# Antibody Fv substitutions against UPF0235 protein glr3835

The target was UPF0235 protein glr3835 from Gloeobacter violaceus.

Target sequence: MRSPLPPMPDPEAFPPGAVSVDAGGITLTVWAQPRASCSEVVGWQQNAFKVRLAAPPVEGKANAECVALIAAFFGVPRRQVSLVQGQQGRHKKIRIEAPADLLLVALQKLS

Starting Fv, with heavy chain (HC) and light chain (LC) each numbered sequentially: VH: QVQLVQSGAEVKKPGASVKVSCKAFGYTFTRYAMHWVRQAPGQGLEWVGWINPLIGYANYAQKFQGRVTMTRDTSISTAYMELSRLRSDDTAVYYCARGSYEGNAFDIWGQGTMVTVSS VL: DIQMTQSPSSVSASVGDRVTIACRASESISTDLNWYQQRPGKAPQLLIYAADNLHSGVPSRFSGSGSGTDFTLTINSLQPEDFATYYCQQHDVFPITFGGGTKLEIK

In silico complex, binder last:
Amino acid sequence: MRSPLPPMPDPEAFPPGAVSVDAGGITLTVWAQPRASCSEVVGWQQNAFKVRLAAPPVEGKANAECVALIAAFFGVPRRQVSLVQGQQGRHKKIRIEAPADLLLVALQKLS
Amino acid sequence: QVQLVQSGAEVKKPGASVKVSCKAFGYTFTRYAMHWVRQAPGQGLEWVGWINPLIGYANYAQKFQGRVTMTRDTSISTAYMELSRLRSDDTAVYYCARGSYEGNAFDIWGQGTMVTVSS
Amino acid sequence: DIQMTQSPSSVSASVGDRVTIACRASESISTDLNWYQQRPGKAPQLLIYAADNLHSGVPSRFSGSGSGTDFTLTINSLQPEDFATYYCQQHDVFPITFGGGTKLEIK
């Protein structure tokens, strides 16, 4: 049995265009900065969920690391997270397939 | 320096419960998943479950459902695993491990807590 | 559940030898495969993440390869400190599962 969660946050409480919600999960706009000294979640910056990636931006490694980092942040299996847009750029759309209330609560608690 | 320090060894009788603690040092506790893995003597590694320390949500391997509870206290950067209705085949070393953002690997492990269940 | 099968279960080798350890997943896990070393009486330590990336501080004689279902860990020029048990681990699907381990013993 899952622990009770707080009421689901309104998706419009997040930066414009940053989060879209549907029955199967969310799609998150991520700003990925490669070649960092370590991989980390930065938080909300310039209407996107900013992350730093240790991986270089070559051979799909940055994209794979971005997906892995998002899966690790939400605590969901890697297979439930996919890159759906932005393979060649720093601004990416990442799909997370998990209960939206769990995902949105995690995003809201990020300070 | 990043490390995980676990509570000491426990000896329990069948039917009892055990609660193992794991205190995090040197990193932001709420930003990384905390996993629990056990190893019976002479055996391999078995995943028990994990907790998201930020929101307190936990997920358990099916074989432990109903017997395990994972919690945390963010004010002291400590995760807990409680296993109830112990039986002899729960005898194992229990590890906490941090989920890395690089490859979802377990990059930092506690020293392990031996739990011995015997009559 | 994804079953992870390691082979061999044990191997005897000498200092200086090259050793290859195999790990096979029961279904494709892309490159979501990590390798750990466990010395006797110690906690496991991360060696390789995401199939082929060396964890910080791990000697370059270790390397990983593979994708999909078949993965290998290679140790070039074994050193005395490398005699340990090695585990592969997938993180593609819950429950997280480990291989049964490969014990590397000194000959």
């Amino acid at each position: 049995m899952r622990s009770p969660l707080p009421p689901m946050p309104d998706p419009e409480a997040f930066p414009p265009g940053a989060v879209s919600v549907d029955a199967g999960g969310i799609t998150l706009t991520v700003w990925a900065q490669p070649r960092a000294s370590c991989s980390e979640v930065v938080g909300w910056q310039q209407n996107a969920f900013k992350v730093r990636l240790a991986a270089p931006p070559v051979e799909g490694k940055a994209n794979a690391e971005c997906v892995a980092l998002i899966a690790a942040f939400f605590g969901v299996p890697r297979r439930q997270v996919s890159l759906v847009q932005g393979q060649q750029g720093r601004h990416k759309k990442i799909r997370i397939e998990a209960p939206a209330d769990l995902l949105l609560v995690a995003l809201q608690k990020l300070s | 320096q990043v490390q995980l320090v676990q509570s000491g060894a426990e000896v329990k009788k069948p039917g009892a419960s055990v609660k193992v603690s794991c205190k995090a040092f040197g990193y932001t506790f709420t930003r990384y998943a905390m996993h629990w893995v056990r190893q019976a003597p002479g055996q391999g590694l078995e995943w028990v479950g994990w907790i998201n320390p930020l929101i307190g949500y936990a997920n358990y391997a099916q074989k432990f459902q109903g017997r395990v509870t994972m919690t945390r206290d963010t004010s002291i950067s400590t995760a807990y695993m409680e296993l109830s209705r112990l039986r002899s085949d729960d005898t194992a070393v229990y590890y906490c491990a941090r989920g890395s953002y690089e490859g979802n690997a377990f990059d930092i492990w506690g020293q392990g807590t031996m739990v011995t269940v015997s009559s | 559940d994804i079953q992870m099968t390691q082979s061999p279960s044990s191997v005897s080798a000498s200092v200086g030898d090259r050793v290859t350890i195999a790990c096979r997943a029961s279904e494709s896990i892309s490159t979501d495969l990590n390798w750990y070393q466990q010395r006797p009486g110690k906690a496991p330590q991360l060696l390789i993440y995401a199939a082929d990336n060396l964890h910080s501080g791990v000697p370059s004689r270790f390397s990983g390869s593979g994708s999909g279902t078949d993965f290998t860990l290679t140790i070039n020029s074994l050193q005395p400190e490398d005699f340990a048990t090695y585990y592969c681990q997938q993180h593609d699907v819950f429950p997280i599962t480990f291989g049964g381990g490969t014990k590397l013993e000194i000959k």

All structures and outcomes here were computed predictions, assessed at the binding interface, and none was measured.

## 1. LC S28→D

LC S28→D reduced predicted binding, so the starting design remained the parent. In CDR-L1, the serine had hydrogen bonded through its backbone to target R79. An acid might seem a good neighbour for arginine, but the mutant could not be placed reliably on the target, leaving the cause unclear.

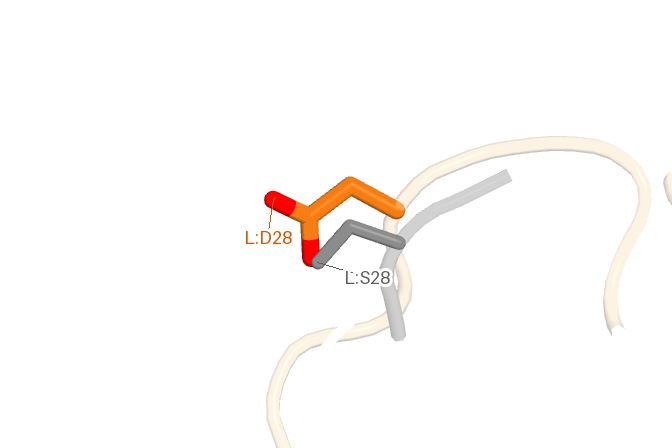
LC S28→D, with the old side chain in gray and the new in orange; target residues, blue in close-ups, are too distant to appear here. Each close-up shows one of several predicted models, with close polar atoms joined by dashes; only those that persist from model to model count as bonds in the text.

## 2. HC E102→F

HC E102→F came out behind the parent in the prediction. This CDR-H3 glutamate had sat near target E65, a pairing of like charges. Phenylalanine removed the charge and added a bulky ring, but gave no dependable binding geometry from which to explain the loss.

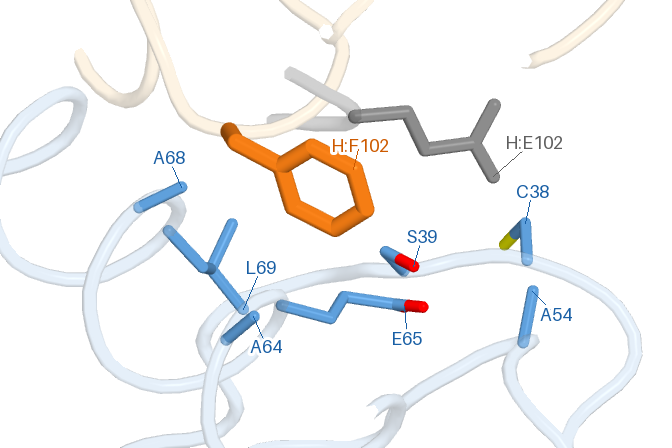
HC E102→F among target residues including S39, E65, A68 and L69.

## 3. HC E102→R

HC E102→R was also predicted to be damaging. In principle, arginine could have turned the repulsion with target E65 into a salt bridge, but the modelled complex was too uncertain to show one. Neither removing nor reversing the charge had helped, and the glutamate stayed.

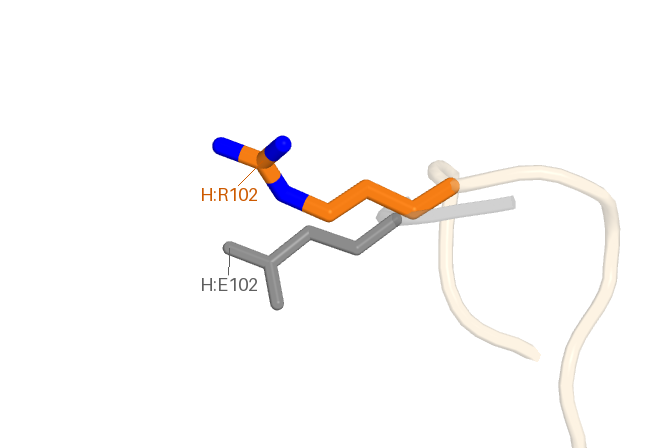
HC E102→R, with the old binder laid onto the new pose and no target residue near enough to draw.

## 4. HC R31→L

HC R31→L left predicted binding about unchanged and was not kept. The CDR-H1 arginine had hydrogen bonded to the backbone of target V41 and rested against target L110. A leucine side chain can offer only nonpolar contact, but the mutant's placement was doubtful, so this was weak evidence that the hydrogen bond was dispensable.

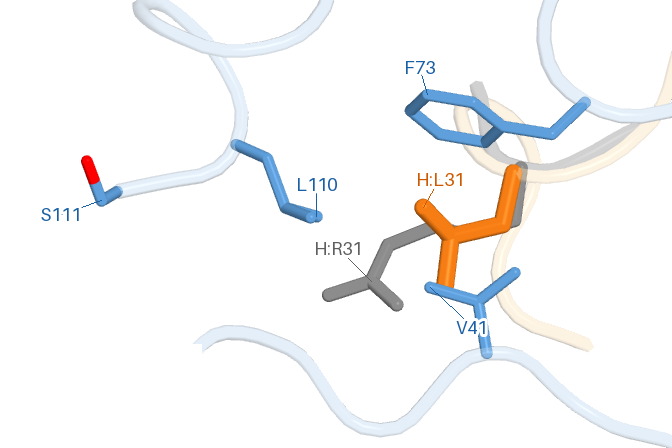
HC R31→L with target V41, F73, L110 and S111.

## 5. HC G56→D

HC G56→D improved predicted binding, and this mutant became the parent. The CDR-H2 glycine had made no consistent contact, whereas aspartate grazed target R2 and S3 near the N terminus. Attraction to the arginine or a less flexible loop may have helped, though such light contact did not establish the reason.

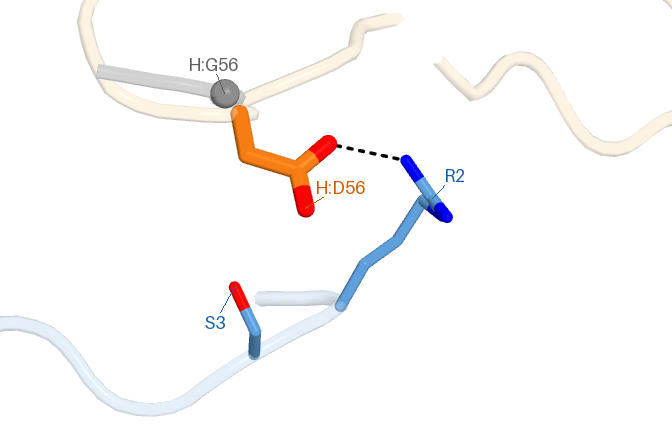
HC G56→D beside target R2 and S3.

## 6. LC D92→H

With LC D92→H, predicted binding was reduced relative to the new parent. Histidine at this CDR-L3 position still lay against target R79 and kept the backbone hydrogen bond to it, but the aspartate's salt bridge was gone. This suggested that the charge mattered, although HC Y101 also lost contact with target V41 and F73. The aspartate was retained.

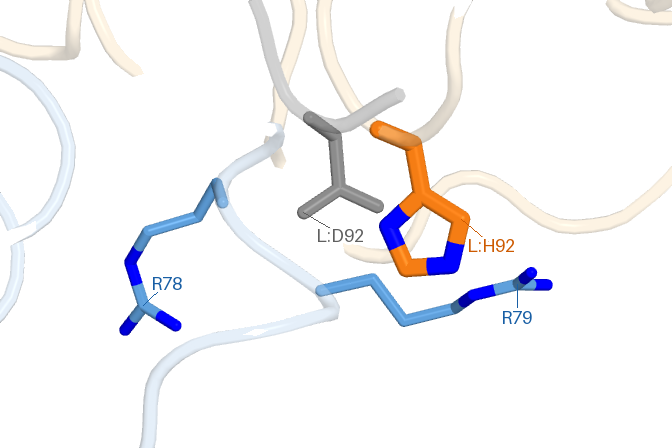
LC D92→H with target R78 and R79.

## 7. HC E102→M

HC E102→M came out far behind in the prediction. In this parent, the glutamate lay against target S39 while remaining close to target E65. With methionine, no reliable arrangement emerged. Aromatic, basic and flexible nonpolar replacements had now all lost ground, suggesting that the glutamate suited this site despite the nearby acid.

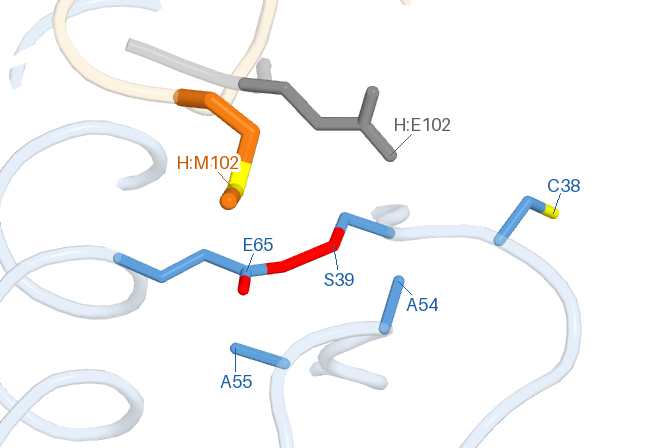
HC E102→M with target C38, S39, A54, A55 and E65.

## 8. LC S28→E

LC S28→E was predicted to be tolerated, without displacing the parent. The hydrogen bond to target R79 survived, as expected of one made by the binder's backbone, and glutamate added no salt bridge. The contacts did not explain why the similar aspartate had fared worse in the starting design.

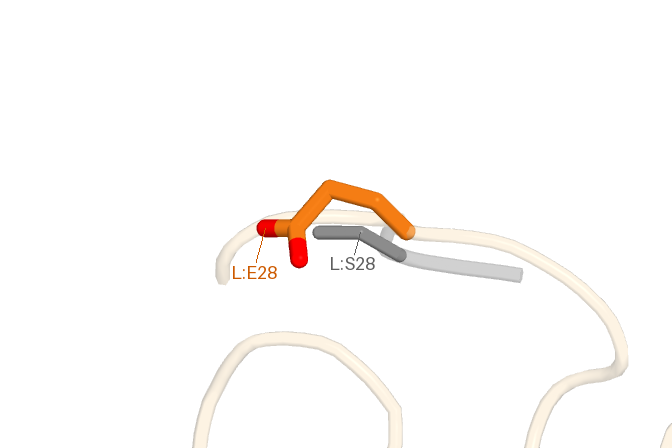
LC S28→E, with no target residue within drawing range.

## 9. LC Y49→N

LC Y49→N came out about level in the prediction and was set aside. The framework tyrosine had brushed target E65, while the shorter asparagine made no lasting contact. The binder shifted: HC R31 left target L110 and formed a salt bridge with target E40, and HC L54 lost target A106 and K109. These changes may have offset each other.

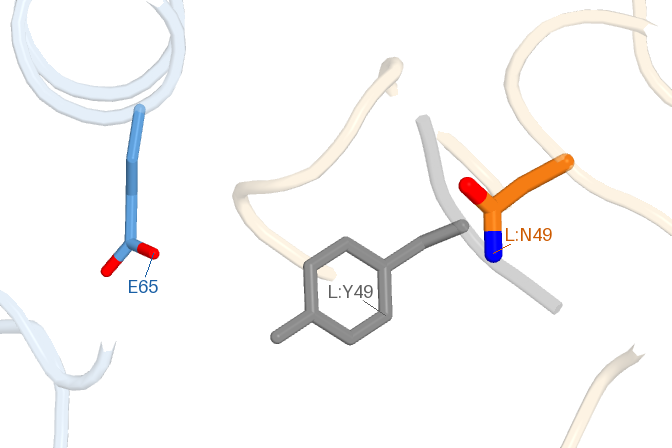
LC Y49→N near target E65.

## 10. HC N52→I

Predicted binding was essentially unchanged by HC N52→I, and the parent stood. The CDR-H2 asparagine had only skimmed target F73 and F74, and isoleucine settled against target G75. Any benefit of that nonpolar contact may have been cancelled as HC L54 lost target A106 and HC N104 lost its hydrogen bond to target A72.

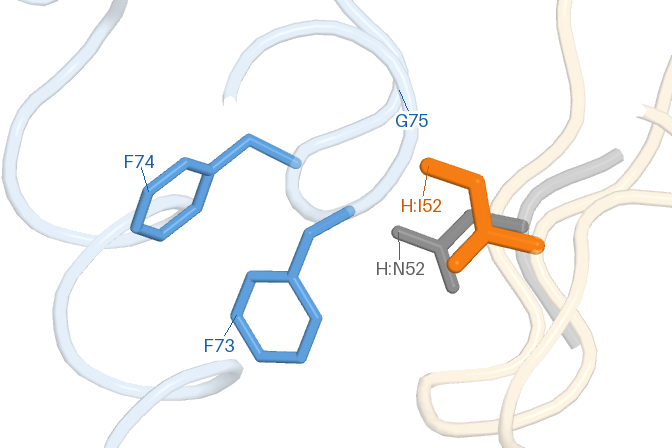
HC N52→I with target F73, F74 and G75.

## 11. LC S28→Y

LC S28→Y was neutral in the prediction and was not carried forward. Like serine and glutamate, tyrosine used its backbone to hydrogen bond to target R79, and its ring found no partner. The side chain here appeared to contribute little directly, though the aspartate result showed that not every replacement was harmless.

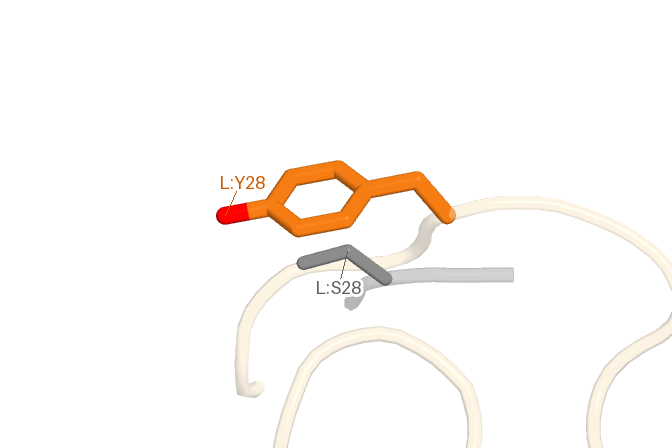
LC S28→Y, with no target residue close enough to show.

## 12. HC N104→A

HC N104→A was predicted to be tolerated, and the parent was kept. The CDR-H3 asparagine had hydrogen bonded to the backbone of target A68 and A72, whereas alanine made only glancing contact with target A68 and R78. Meanwhile, HC W50 gained a hydrogen bond to the backbone of target G75. The asparagine's bonds seemed either to matter little or to be replaceable.

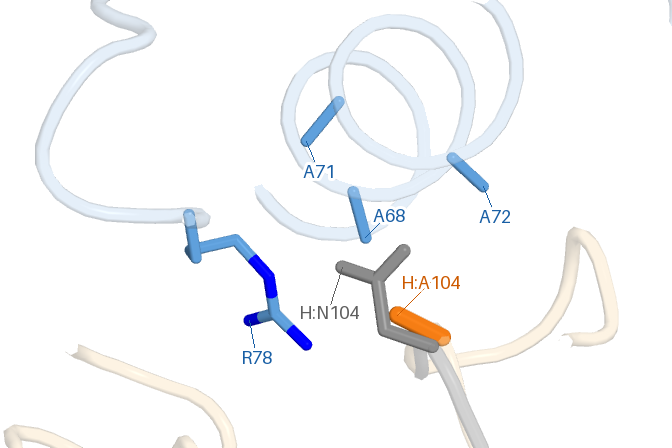
HC N104→A with target A68, A71, A72 and R78.

## 13. HC I55→Y

HC I55→Y sharply reduced predicted binding and was dropped. The CDR-H2 isoleucine had nestled against V105 and A106 on a target helix. Tyrosine's larger ring and polar tip may not have fitted that nonpolar surface, although the mutant's position was too uncertain to confirm a clash.

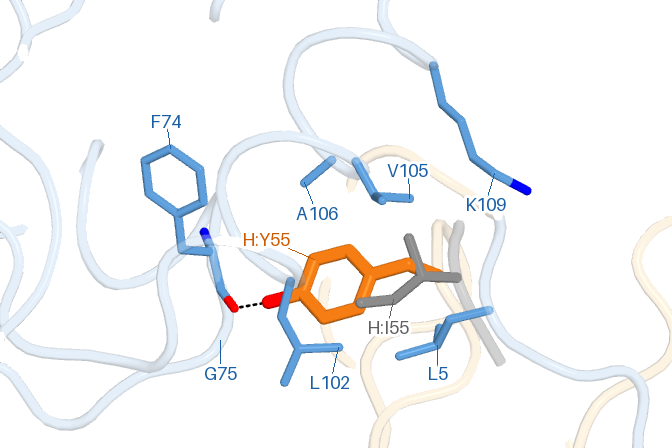
HC I55→Y among target residues including L102, V105, A106 and K109.

## 14. HC A33→V

HC A33→V came out far ahead in the prediction and joined HC G56→D in the parent. The CDR-H1 alanine had made no persistent contact, while valine just reached target A72, F73 and G75. Its extra methyl groups plausibly filled a small gap at the end of a target helix, though these light contacts did not fully explain so large a gain. The improvement came despite HC N104 losing its hydrogen bond to the backbone of target A72.

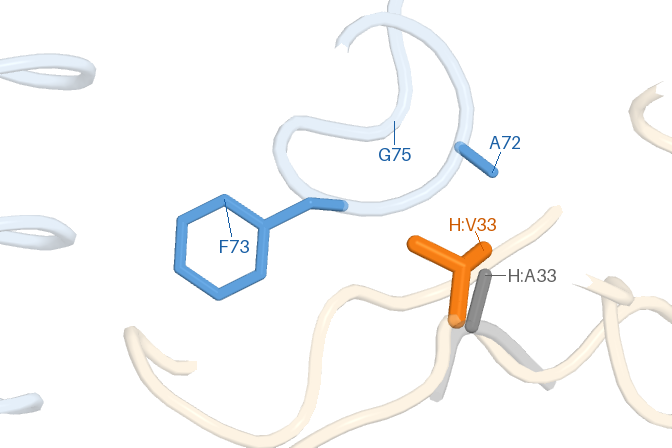
HC A33→V with target A72, F73 and G75.

## 15. LC N53→Q

LC N53→Q left predicted binding much the same as the new parent's and was not adopted. The CDR-L2 asparagine had hydrogen bonded to target K61, which the longer glutamine only grazed, and LC D52 lost its salt bridge to the same lysine. New contacts from LC H91 and D92 to target R78 may have compensated.

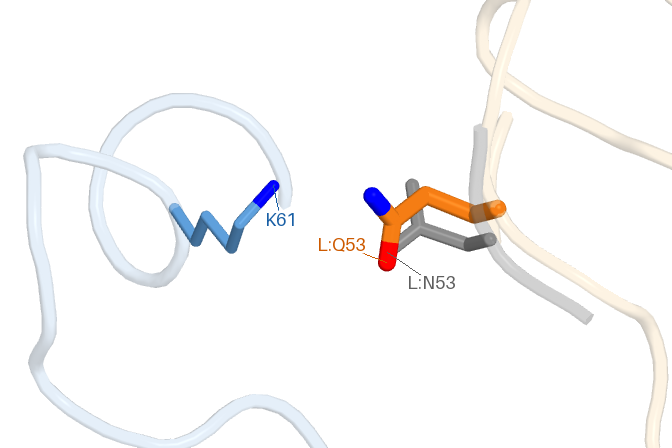
LC N53→Q beside target K61.

## 16. HC E102→F

HC E102→F, now made in a parent carrying HC A33→V + G56→D, was again predicted to be damaging. The glutamate had lain against target S39 and hydrogen bonded to its backbone, while phenylalanine found no stable contact. Losses elsewhere included the salt bridge from LC D32 to target R78. A polar fit near target S39 could account for glutamate outperforming every replacement, although that contact was not seen in every parent.

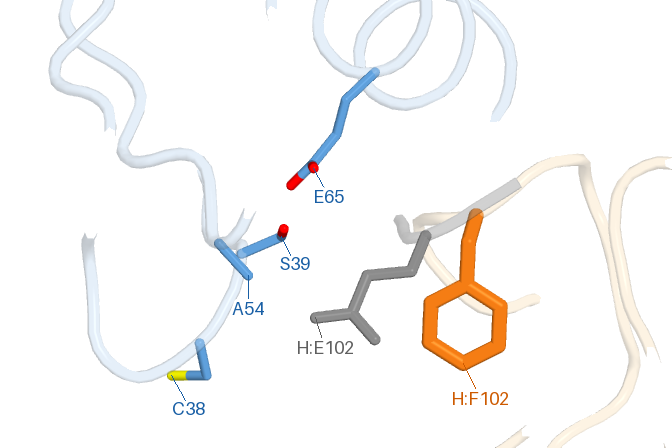
HC E102→F with target C38, S39, A54 and E65.

## 17. LC N53→D

LC N53→D finished roughly even with the parent in the prediction and was not kept. Aspartate turned the hydrogen bond to target K61 into a salt bridge, but neighbouring LC D52 lost its own. The lysine appeared to have exchanged one acidic partner for another, with no net benefit.

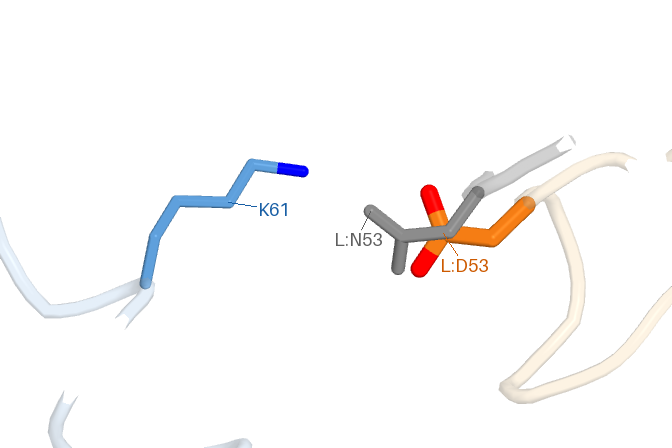
LC N53→D beside target K61.

## 18. LC F94→Y

LC F94→Y was predicted to be slightly advantageous, and the mutant became the parent. The CDR-L3 phenylalanine had rested on target V76 and P77. Tyrosine kept the proline contact, gave up the valine contact and added a hydrogen bond to the backbone of target G75. The new hydroxyl probably supplied the small gain, though HC L54 also picked up contact with target L110.

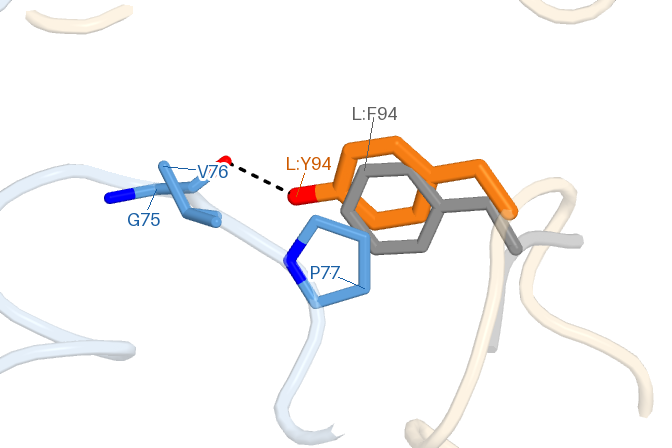
LC F94→Y with target G75, V76 and P77.

## 19. LC D32→Y

LC D32→Y left predicted binding about unchanged, so the parent stayed. The CDR-L1 aspartate had formed a salt bridge with target R78. Tyrosine remained against that arginine and hydrogen bonded to it instead, suggesting that a negative charge was not essential here. Elsewhere, HC E102 gained contact with target S39, while HC R31 lost target V41 and L110.

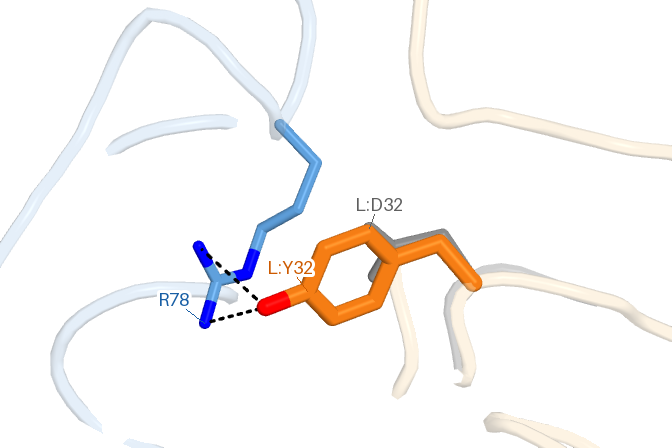
LC D32→Y beside target R78.

## Final design

The best design carried HC A33→V + HC G56→D + LC F94→Y. It came out far ahead of the starting design in the prediction, and its interface was modelled with confidence.

Final sequence: VH: QVQLVQSGAEVKKPGASVKVSCKAFGYTFTRYVMHWVRQAPGQGLEWVGWINPLIDYANYAQKFQGRVTMTRDTSISTAYMELSRLRSDDTAVYYCARGSYEGNAFDIWGQGTMVTVSS VL: DIQMTQSPSSVSASVGDRVTIACRASESISTDLNWYQQRPGKAPQLLIYAADNLHSGVPSRFSGSGSGTDFTLTINSLQPEDFATYYCQQHDVYPITFGGGTKLEIK

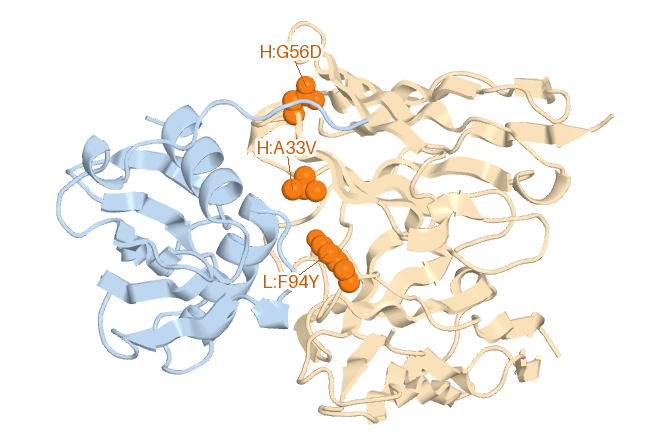
The whole final complex, with the target in pale blue, the binder in pale orange and the side chains that differ from the start as orange spheres.

## What the predictions favored

The predictions favored a largely nonpolar heavy-chain surface next to a polar, acidic light-chain surface. HC L54 and I55 covered the target helix around V105, A106 and K109, with isoleucine much preferred over tyrosine at HC 55. Aromatic side chains filled out the site: HC W50 met target G75, HC Y57 met target R2, L5 and L102, and HC Y101 spanned target S39 to V41, L69 and F73. These aromatics and HC L54 were never substituted, so their importance was inferred from contacts alone.

The light chain held target R78 and R79. LC E27 and D92 formed salt bridges with target R79, and aspartate was favored over histidine at LC 92. Opposite target R78, LC 32 accepted either aspartate or tyrosine.

The predicted gains all came from small additions: a compact branched side chain at HC 33 near target A72 and F73, an acid at HC 56 near target R2 and, more modestly, a hydroxyl on the ring at LC 94 beside target G75. An extra acid near target K61 or R79 brought no benefit.

The substitutions to avoid, by these predictions, were tyrosine at HC 55, histidine at LC 92, aspartate at LC 28 and nonpolar or basic replacements for HC E102, where glutamate was favored even with target E65 close by.